# Reading an antibody interface with an anti-sigma factor antagonist

The starting design is an antibody Fv that sits across a largely helical face of an anti-sigma factor antagonist from Bacillaceae.

Target: MEMRQGAICTLTWTEDITLNNVESFRQALEQLLTERADQLIVNMEAVSYINSAGLGMIADSVMAARARQKELVVAGVKGSLAEIFHIVKFSSFIKLFATEKEAIDYFSGE

Starting design: VH: QVQLVQSGAEVKKPGASVKVSCKAFGYKYRWQALHWVRQAPGQGLEWVGWIIKVIGASNYAQKFQGRVTMTRDTSISTAYMELSRLRSDDTAVYYCARLGYENDAMSIWGQGTMVTVSS VL: DIQMTQSPSSVSASVGDRVTIACRASESSRDLHNWYQQRPGKAPQLLIYAADNLQSGVPSRFSGSGSGTDFTLTINSLQPEDFATYYCQQRSIKETTFGGGTKLEIK

The predicted pose of the binder on its target:
């Protein structure tokens, strides 16, 4: 896991999200929410699976960001991860991007 | 302490619809799916589907596609399962059940709602 | 859809016996495998989650094991309250499947 600071703050997560690590994922999301940046990215390009608890934590974090006048988006949503996000219909609620570059372009006003 | 309380027993004729409610009390993980599971008399457990109440997203078992609709009213913390075009083999106890964050399993169950379909 | 084969469908046993119930999934997956107990007239209760984790409040005489497609529930030293029906479950994000159940009856 890696946290990059700047005008946009990016959390990069590299493991599949399962019961073994979902609490660590929650803590990383909370840390991301406390960063000074108002534009937040969760980069999941290296992730192929997320469980129900992890999805719930992403959703809670999006709402928590909005309550703090921040915006949190998810990047790396492709392949099997995109199927998972489509099954739960998260695109109607959360901004999703196939790559981090697309998420950065979104925040840059593209 | 989370509790799920379901609506009371229903008696219906074939061809009718039934709508069962499930109200959540106590602390809740709003983004966790609420599942519906039924059990015909003397039979096993059969999954019907789930709904994520906050966004209204749902997914149904293939057997129930086209006959079941899951909805919610977030203002009263209540989810609904409606089953249409009822037939006698829909007679069952219908349960709602919620996933726990710590176990990702159905750790909290409603008391069940008996639905009887008879002519 | 995942299919679950649970065996046996029923078993007769005495207080103090050791009972093993088997469950086989049609597909190996990263999905959770859980076990539930249902007493007559009651809602099911979670016993074991993620193959081998005991739910809070469940006696240590219950244990689960297995991986891939093959899972077992073991009850050591049966007690009178253990005579119930037991269900395995496999769960993905998309869907859930229960086994057919095992009715454990007193001999």
């Amino acid at each position: 896991m890696e946290m990059r600071q700047g005008a946009i703050c990016t959390l990069t997560w590299t493991e599949d999200i399962t019961l073994n690590n979902v609490e660590s994922f929650r803590q990383a999301l909370e840390q991301l929410l406390t960063e000074r940046a108002d534009q937040l990215i969760v980069n999941m390009e290296a992730v192929s699976y997320i469980n129900s608890a992890g999805l719930g934590m992403i959703a809670d974090s999006v709402m928590a960001a909005r309550a703090r006048q921040k915006e949190l988006v998810v990047a790396g949503v492709k392949g099997s991860l995109a199927e998972i996000f489509h099954i739960v219909k998260f695109s109607s609620f959360i901004k999703l991007f196939a790559t981090e570059k697309e998420a950065i372009d979104y925040f840059s006003g593209e | 302490q989370v509790q799920l309380v379901q609506s009371g027993a229903e008696v219906k004729k074939p061809g009718a619809s039934v709508k069962v409610s499930c109200k959540a009390f106590g602390y809740k993980y709003r983004w966790q799916a609420l599942h519906w599971v039924r059990q015909a008399p003397g039979q096993g457990l059969e999954w019907v589907g789930w709904i994520i109440k906050v966004i209204g997203a749902s997914n149904y078992a293939q057997k129930f596609q086209g006959r079941v609709t899951m909805t919610r009213d977030t203002s009263i913390s209540t989810a609904y399962m409606e089953l249409s075009r009822l037939r006698s083999d829909d007679t069952a106890v219908y349960y709602c059940a919620r996933l726990g964050y710590e176990n990702d399993a159905m750790s909290i169950w409603g008391q069940g709602t008996m639905v009887t379909v008879s002519s | 859809d995942i299919q679950m084969t649970q065996s046996p469908s029923s078993v007769s046993a005495s207080v103090g016996d050791r009972v093993t119930i088997a469950c086989r999934a049609s597909e190996s997956s990263r999905d959770l495998h859980n076990w539930y107990q249902q007493r007559p007239g009651k809602a099911p209760q979670l016993l074991i989650y993620a193959a081998d984790n005991l739910q809070s409040g469940v006696p240590s005489r219950f244990s689960g094991s297995g991986s891939g497609t093959d899972f077992t529930l073991t009850i050591n030293s049966l007690q009178p309250e253990d005579f119930a029906t037991y269900y395995c479950q496999q769960r993905s994000i998309k869907e859930t499947t229960f086994g057919g159940g095992t009715k454990l009856e007193i001999k």

All structures and outcomes here are computed predictions, untested by experiment. Numbering is sequential along each chain.

Heavy W31 lies against the target helix bearing G56, A59 and M63, and hydrogen-bonds to target D60. CDR-H2 covers target I87, V88, F90 and F93, while CDR-H3 reaches target L19 and M57. Light R30 forms a salt bridge with target D16, and CDR-L3 meets target S52, L55 and I84.

## The heavy loops and their light-chain neighbours

Relative to the starting design, heavy Y101W + light Y49A makes the predicted interaction weaker. The tryptophan keeps target M57 and adds R26, but the alanine scarcely reaches target L19, which also loses heavy D104. Uncovering that leucine may outweigh the larger ring's gain.

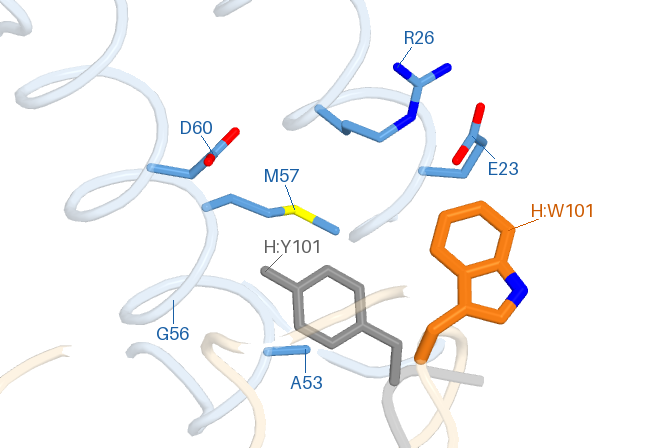
Heavy Y101W, with the old side chain gray, the new one orange, and target residues including R26 and M57 blue. Each close-up shows one of several predicted models, with close polar atoms joined by dashes; some don't hold up in repeat predictions, and the text doesn't count them.

If heavy W31L + heavy D104L + light K94M is introduced, binding is likely to be much poorer. The original residues meet the target's D60 helix, L19 and I87, respectively. The mutant cannot be placed reliably on the target, so no new contacts explain the loss.

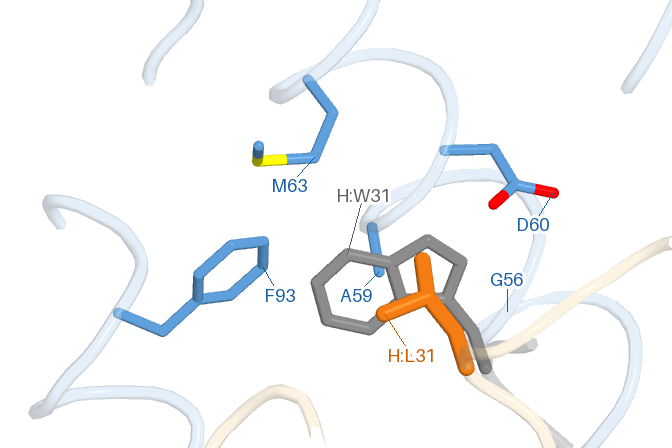
Heavy W31L laid onto the earlier design's pose, beside target A59, D60, M63 and F93.

The predicted affinity of heavy W31F + E102F comes out ahead of the starting design's, making this the current lead. Heavy F31 gives up the hydrogen bond but retains target A59, M63 and F93. Heavy F102 rests on target E23 and M57, whereas the glutamate only grazed L19, and heavy D104 gains hydrogen bonds to the target backbone at S52 and A53. Removing a negative charge near target E23 may also help.

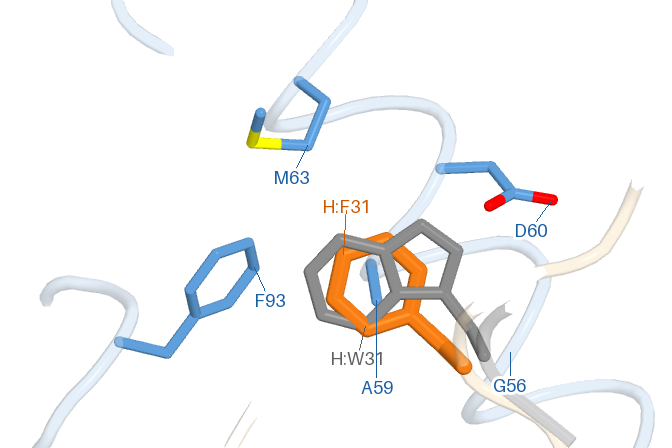
Heavy W31F beside target A59, D60, M63 and F93.

Relative to the current lead, heavy Q32L + A57W makes the modelled interaction much weaker. Heavy Q32 has no lasting contact in the lead, while heavy A57 lies against target K89. Tryptophan might crowd that spot, but the mutant's placement is too uncertain to tell.

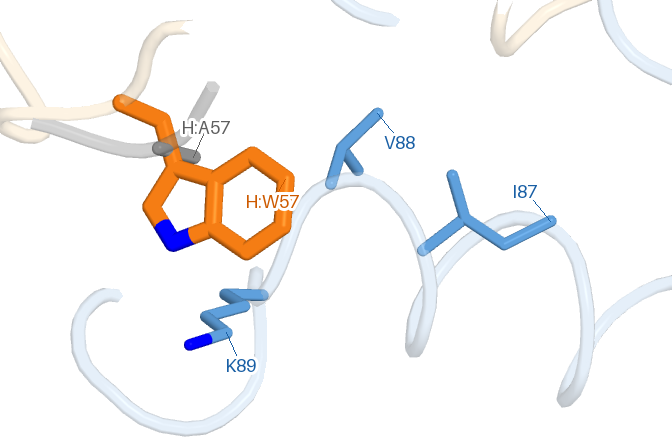
Heavy A57W beside target I87, V88 and K89.

## Around target S52

With heavy S58D + D104H, binding is likely to be much poorer. Heavy S58 makes no stable contact in the lead, but heavy D104 hydrogen-bonds to the backbone of target S52 and A53. A carboxylate suits backbone NH groups, and histidine may substitute badly, though no dependable structure emerges to show this.

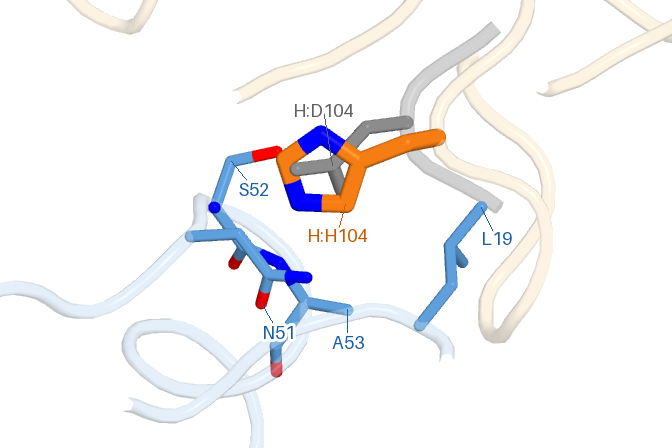
Heavy D104H beside target N51, S52 and A53.

The computed affinity of heavy A33F + N103S comes out ahead, and this mutant becomes the current lead. Heavy F33 reaches target S52 and V88, which alanine did not, and heavy D104 gains a hydrogen bond to target S52. Heavy position 103 merely loses a faint touch on target L19, so filling space at 33 seems the likelier cause.

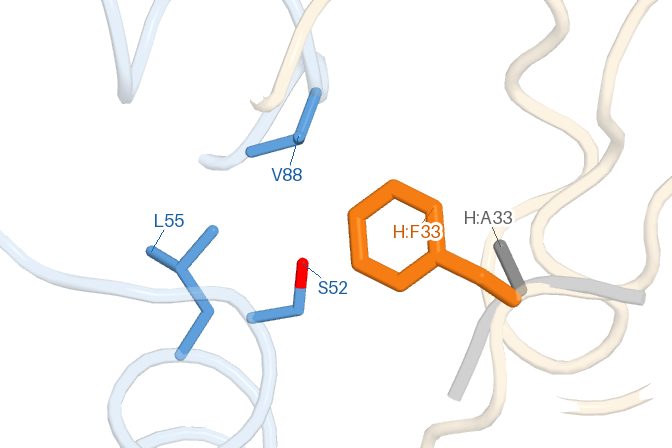
Heavy A33F beside target S52, L55 and V88.

Against this lead, light D31L + I93S makes the predicted interaction much weaker. Light I93 spans target N51, S52, L55 and I84, whereas serine keeps only I84. Light position 31 loses its glancing contacts, and heavy Y101 leaves target R26. Lost nonpolar packing at light 93 is a plausible cause.

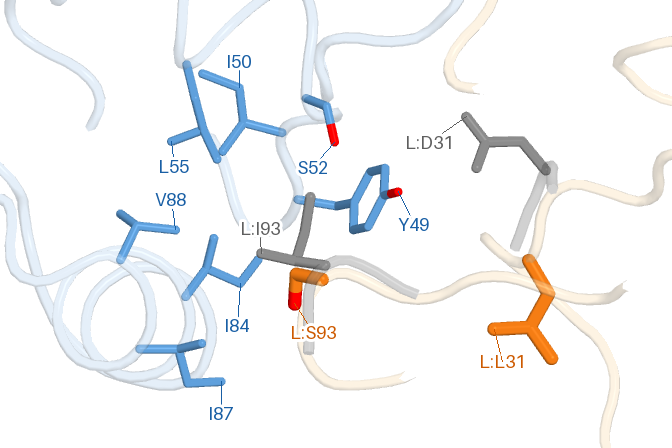
Light I93S and D31L with target Y49, S52, L55 and I84.

If heavy F33D + light S29I is introduced, binding is expected to be much poorer. Aspartate loses the ring's contacts with target S52 and V88, and heavy D104 no longer rests on that serine. Light position 29 stays off the target. A short, charged side chain probably suits this partly nonpolar site badly.

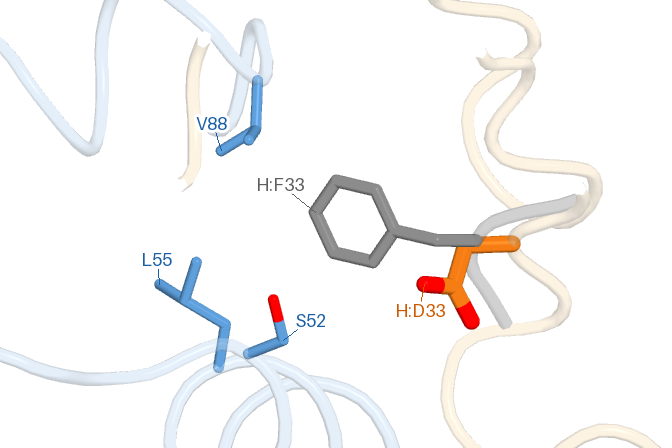
Heavy F33D beside target S52, L55 and V88.

The modelled affinity of heavy F33L + heavy D104E + light R91K comes out behind the current lead's. Heavy E104 hydrogen-bonds to target S52 and A53, but heavy L33 loses target V88, and light K91 loses arginine's hydrogen bond to target S52. The glutamate's contacts apparently cannot compensate.

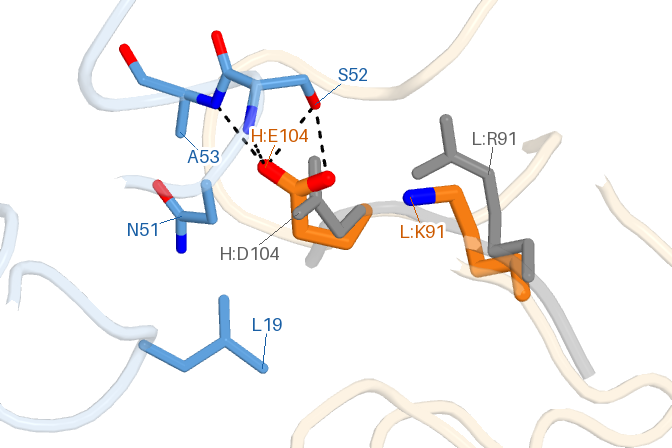
Heavy D104E and light R91K with target L19, N51, S52 and A53.

Relative to the current lead, heavy F33P + Y101V makes the computed interaction much weaker. The mutations remove rings from target S52 and V88 and from target R26 and M57. Proline might also distort the loop, but the mutant has no trustworthy pose to inspect.

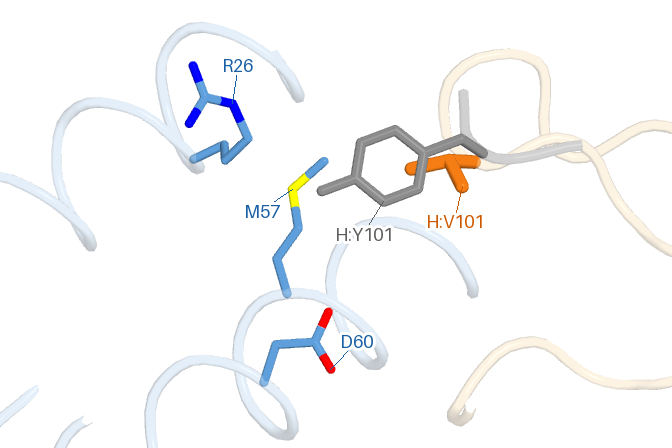
Heavy Y101V beside target R26, M57 and D60.

## The target's central helix and hydrophobic patch

With heavy I52F + S58T, binding is likely to be better, and both mutations enter the current lead. Heavy I52 met only target V88, while phenylalanine also reaches A59 and F90. Heavy position 58 stays out of contact. Heavy F31 withdraws from target L55, G56 and A59 as heavy Q32 gains target G56 and a hydrogen bond to D60. The new ring plausibly helps by bridging neighbouring helices.

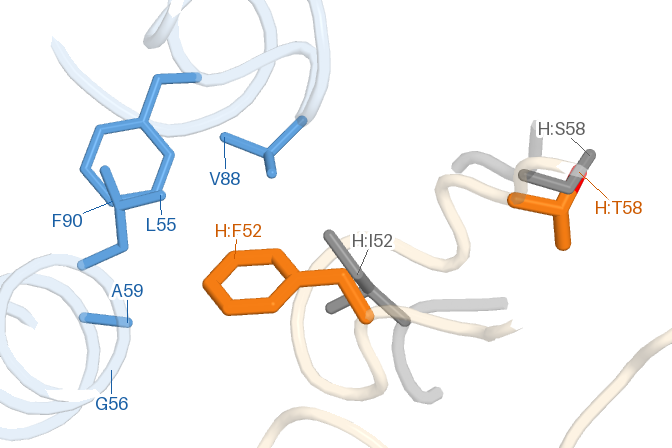
Heavy I52F and S58T with target A59, V88 and F90.

The predicted affinity of heavy F33I + D104T falls far behind this lead's. Heavy F33 covers target S52, L55 and V88, while isoleucine only brushes S52. Heavy position 104 loses its charge and shifts from target S52 to N51. Hydrophobicity alone may be insufficient at heavy 33, though the effects cannot be separated.

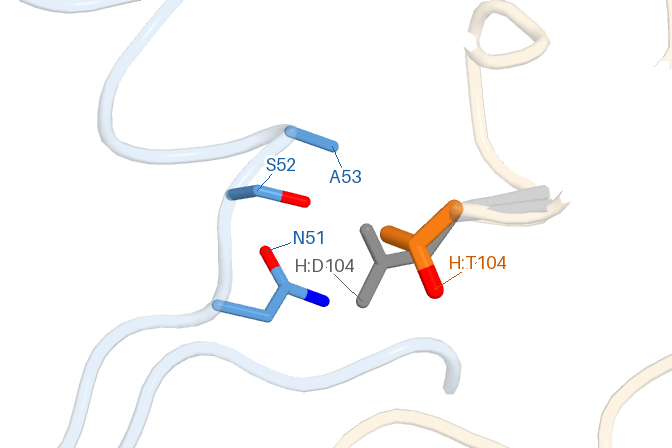
Heavy D104T beside target N51, S52 and A53.

Compared with the current lead, heavy Q32Y + A57F + F102K makes the modelled interaction weaker. Heavy Y32 touches target D60 without glutamine's hydrogen bond, and heavy F57 finds no partners beyond alanine's. Heavy K102 leaves target E23, R26 and M57. The lost hydrogen bond may matter, as may disturbed packing at heavy F33 and V54.

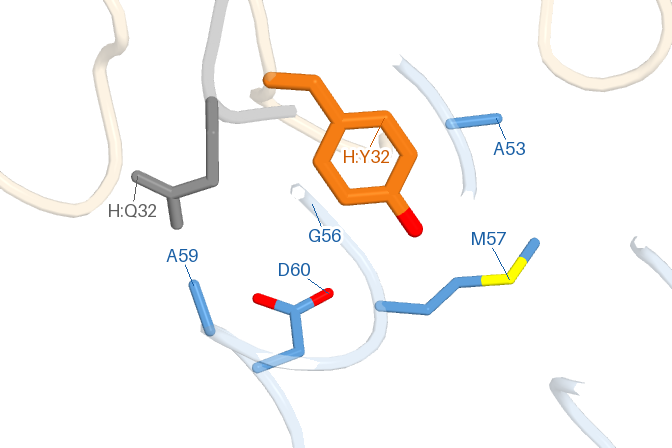
Heavy Q32Y beside target G56, A59 and D60.

If heavy V54I + heavy S103N + light R30K is introduced, binding is likely to be comparable, and the current lead stays. Heavy I54 meets target M63 and F93 just as valine does, and heavy N103 remains marginal. Light K30 loses target Y49 and the salt bridge to D16, suggesting that these contacts are dispensable or offset elsewhere.

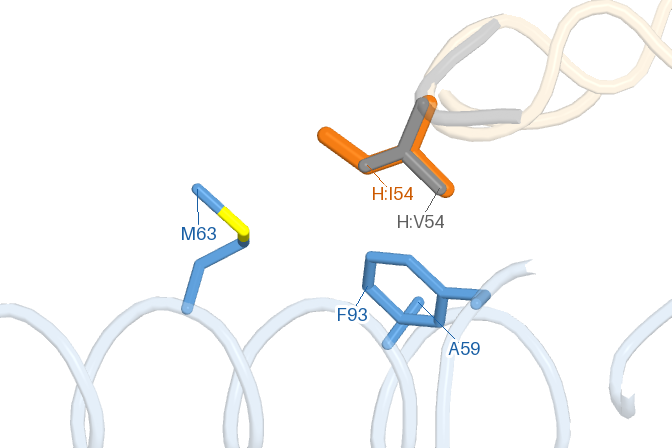
Heavy V54I beside target A59, M63 and F93.

The computed affinity of heavy R30Y + W50I comes out far behind. Heavy Y30 gains target M63 where arginine only skimmed D60, but heavy I50 loses tryptophan's hold on target I87 and V88. The broad ring's coverage of this nonpolar patch probably matters more.

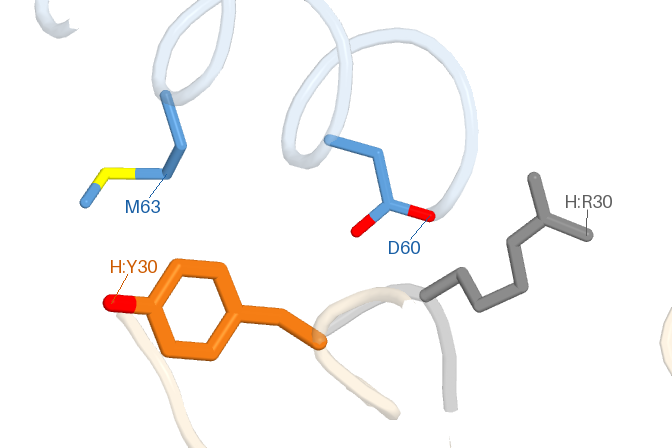
Heavy R30Y beside target D60 and M63.

## The CDR3 loops and the rim

Relative to the current lead, heavy F33Y + Y101H + F102Y makes the predicted interaction weaker. Heavy Y33 loses target L55 and V88, perhaps because its hydroxyl suits them poorly. Heavy H101 gives up firm contact with target R26, M57 and D60. A new hydrogen bond from heavy Y102 to target E23 seems not to repay these losses.

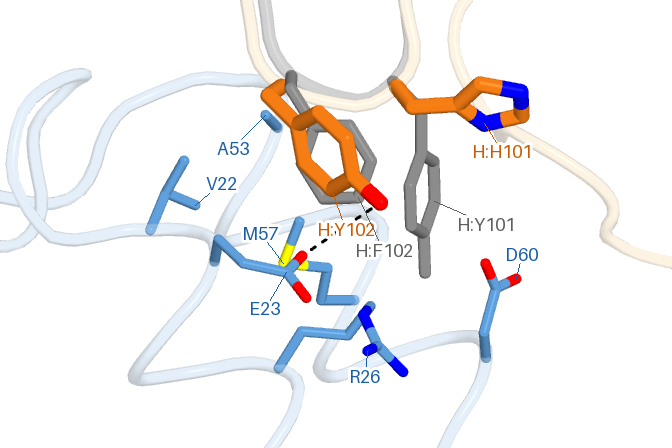
Heavy F102Y and Y101H with target E23, R26, M57 and D60.

With heavy K28N + R30L + F102N, binding is expected to be better, and this mutant becomes the current lead. Heavy position 28 stays off the target, heavy 30 still only skims target D60, and heavy N102 abandons target E23, R26 and M57. Elsewhere, heavy F52 gains target L55 and light I93 gains target I87. The Fv may settle more snugly, but the mutated residues' own contacts do not explain the gain.

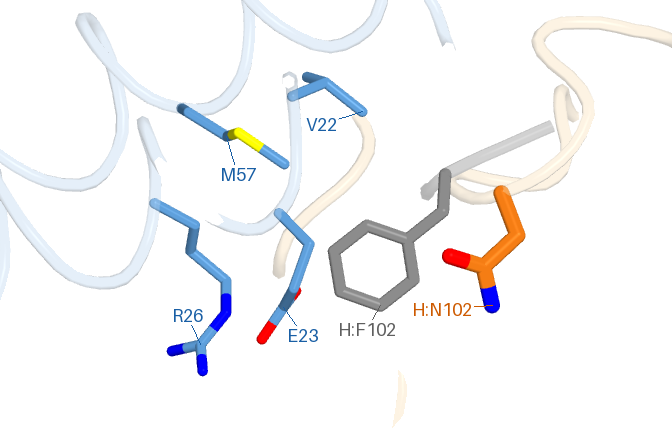
Heavy F102N beside target E23, R26 and M57.

The modelled affinity of heavy L99V + light K94Y, set against this lead, comes out behind. Heavy position 99 remains marginal at target S52, while light Y94 lies against target I87, which lysine only grazed. Heavy F31 gains contacts, but heavy Q32 loses target G56 and its bond to D60, and heavy F52 loses target L55. This rearrangement may cost more than the tyrosine adds.

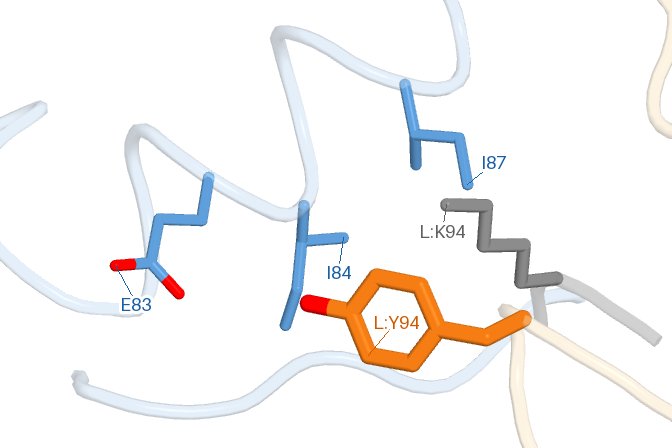
Light K94Y beside target E83, I84 and I87.

## The whole interface

The best design carries heavy K28N + R30L + W31F + A33F + I52F + S58T + E102N + N103S, with the light chain unchanged. It is predicted to bind far better than the starting design, and its interface is modelled with confidence.

Final design: VH: QVQLVQSGAEVKKPGASVKVSCKAFGYNYLFQFLHWVRQAPGQGLEWVGWIFKVIGATNYAQKFQGRVTMTRDTSISTAYMELSRLRSDDTAVYYCARLGYNSDAMSIWGQGTMVTVSS VL: DIQMTQSPSSVSASVGDRVTIACRASESSRDLHNWYQQRPGKAPQLLIYAADNLQSGVPSRFSGSGSGTDFTLTINSLQPEDFATYYCQQRSIKETTFGGGTKLEIK

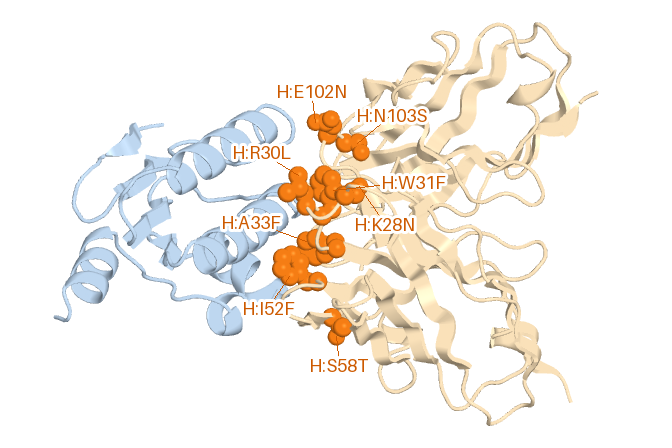
The final complex, with the target pale blue, the binder pale orange, and side chains that differ from the start as orange spheres.

The predictions favor aromatic coverage of target L55, I87, V88 and F90 by heavy F33, W50 and F52. Aliphatic side chains at heavy V54, heavy I55 and light I93 extend this nonpolar surface, with a small residue at heavy 57. Heavy Y101 covers target M57, and light Y49 covers target L19. The favored polar partners are heavy Q32 for target D60, heavy D104 for the target backbone at A53, and light R91 for target S52.

Because mutations always come in groups here, each position's preference is an inference. The predictions argue against replacing heavy F33, Y101 or D104, shrinking heavy W50 or light I93, and enlarging heavy A57. They also disfavor added contact at the rim when it comes at the expense of packing and hydrogen bonds in the centre.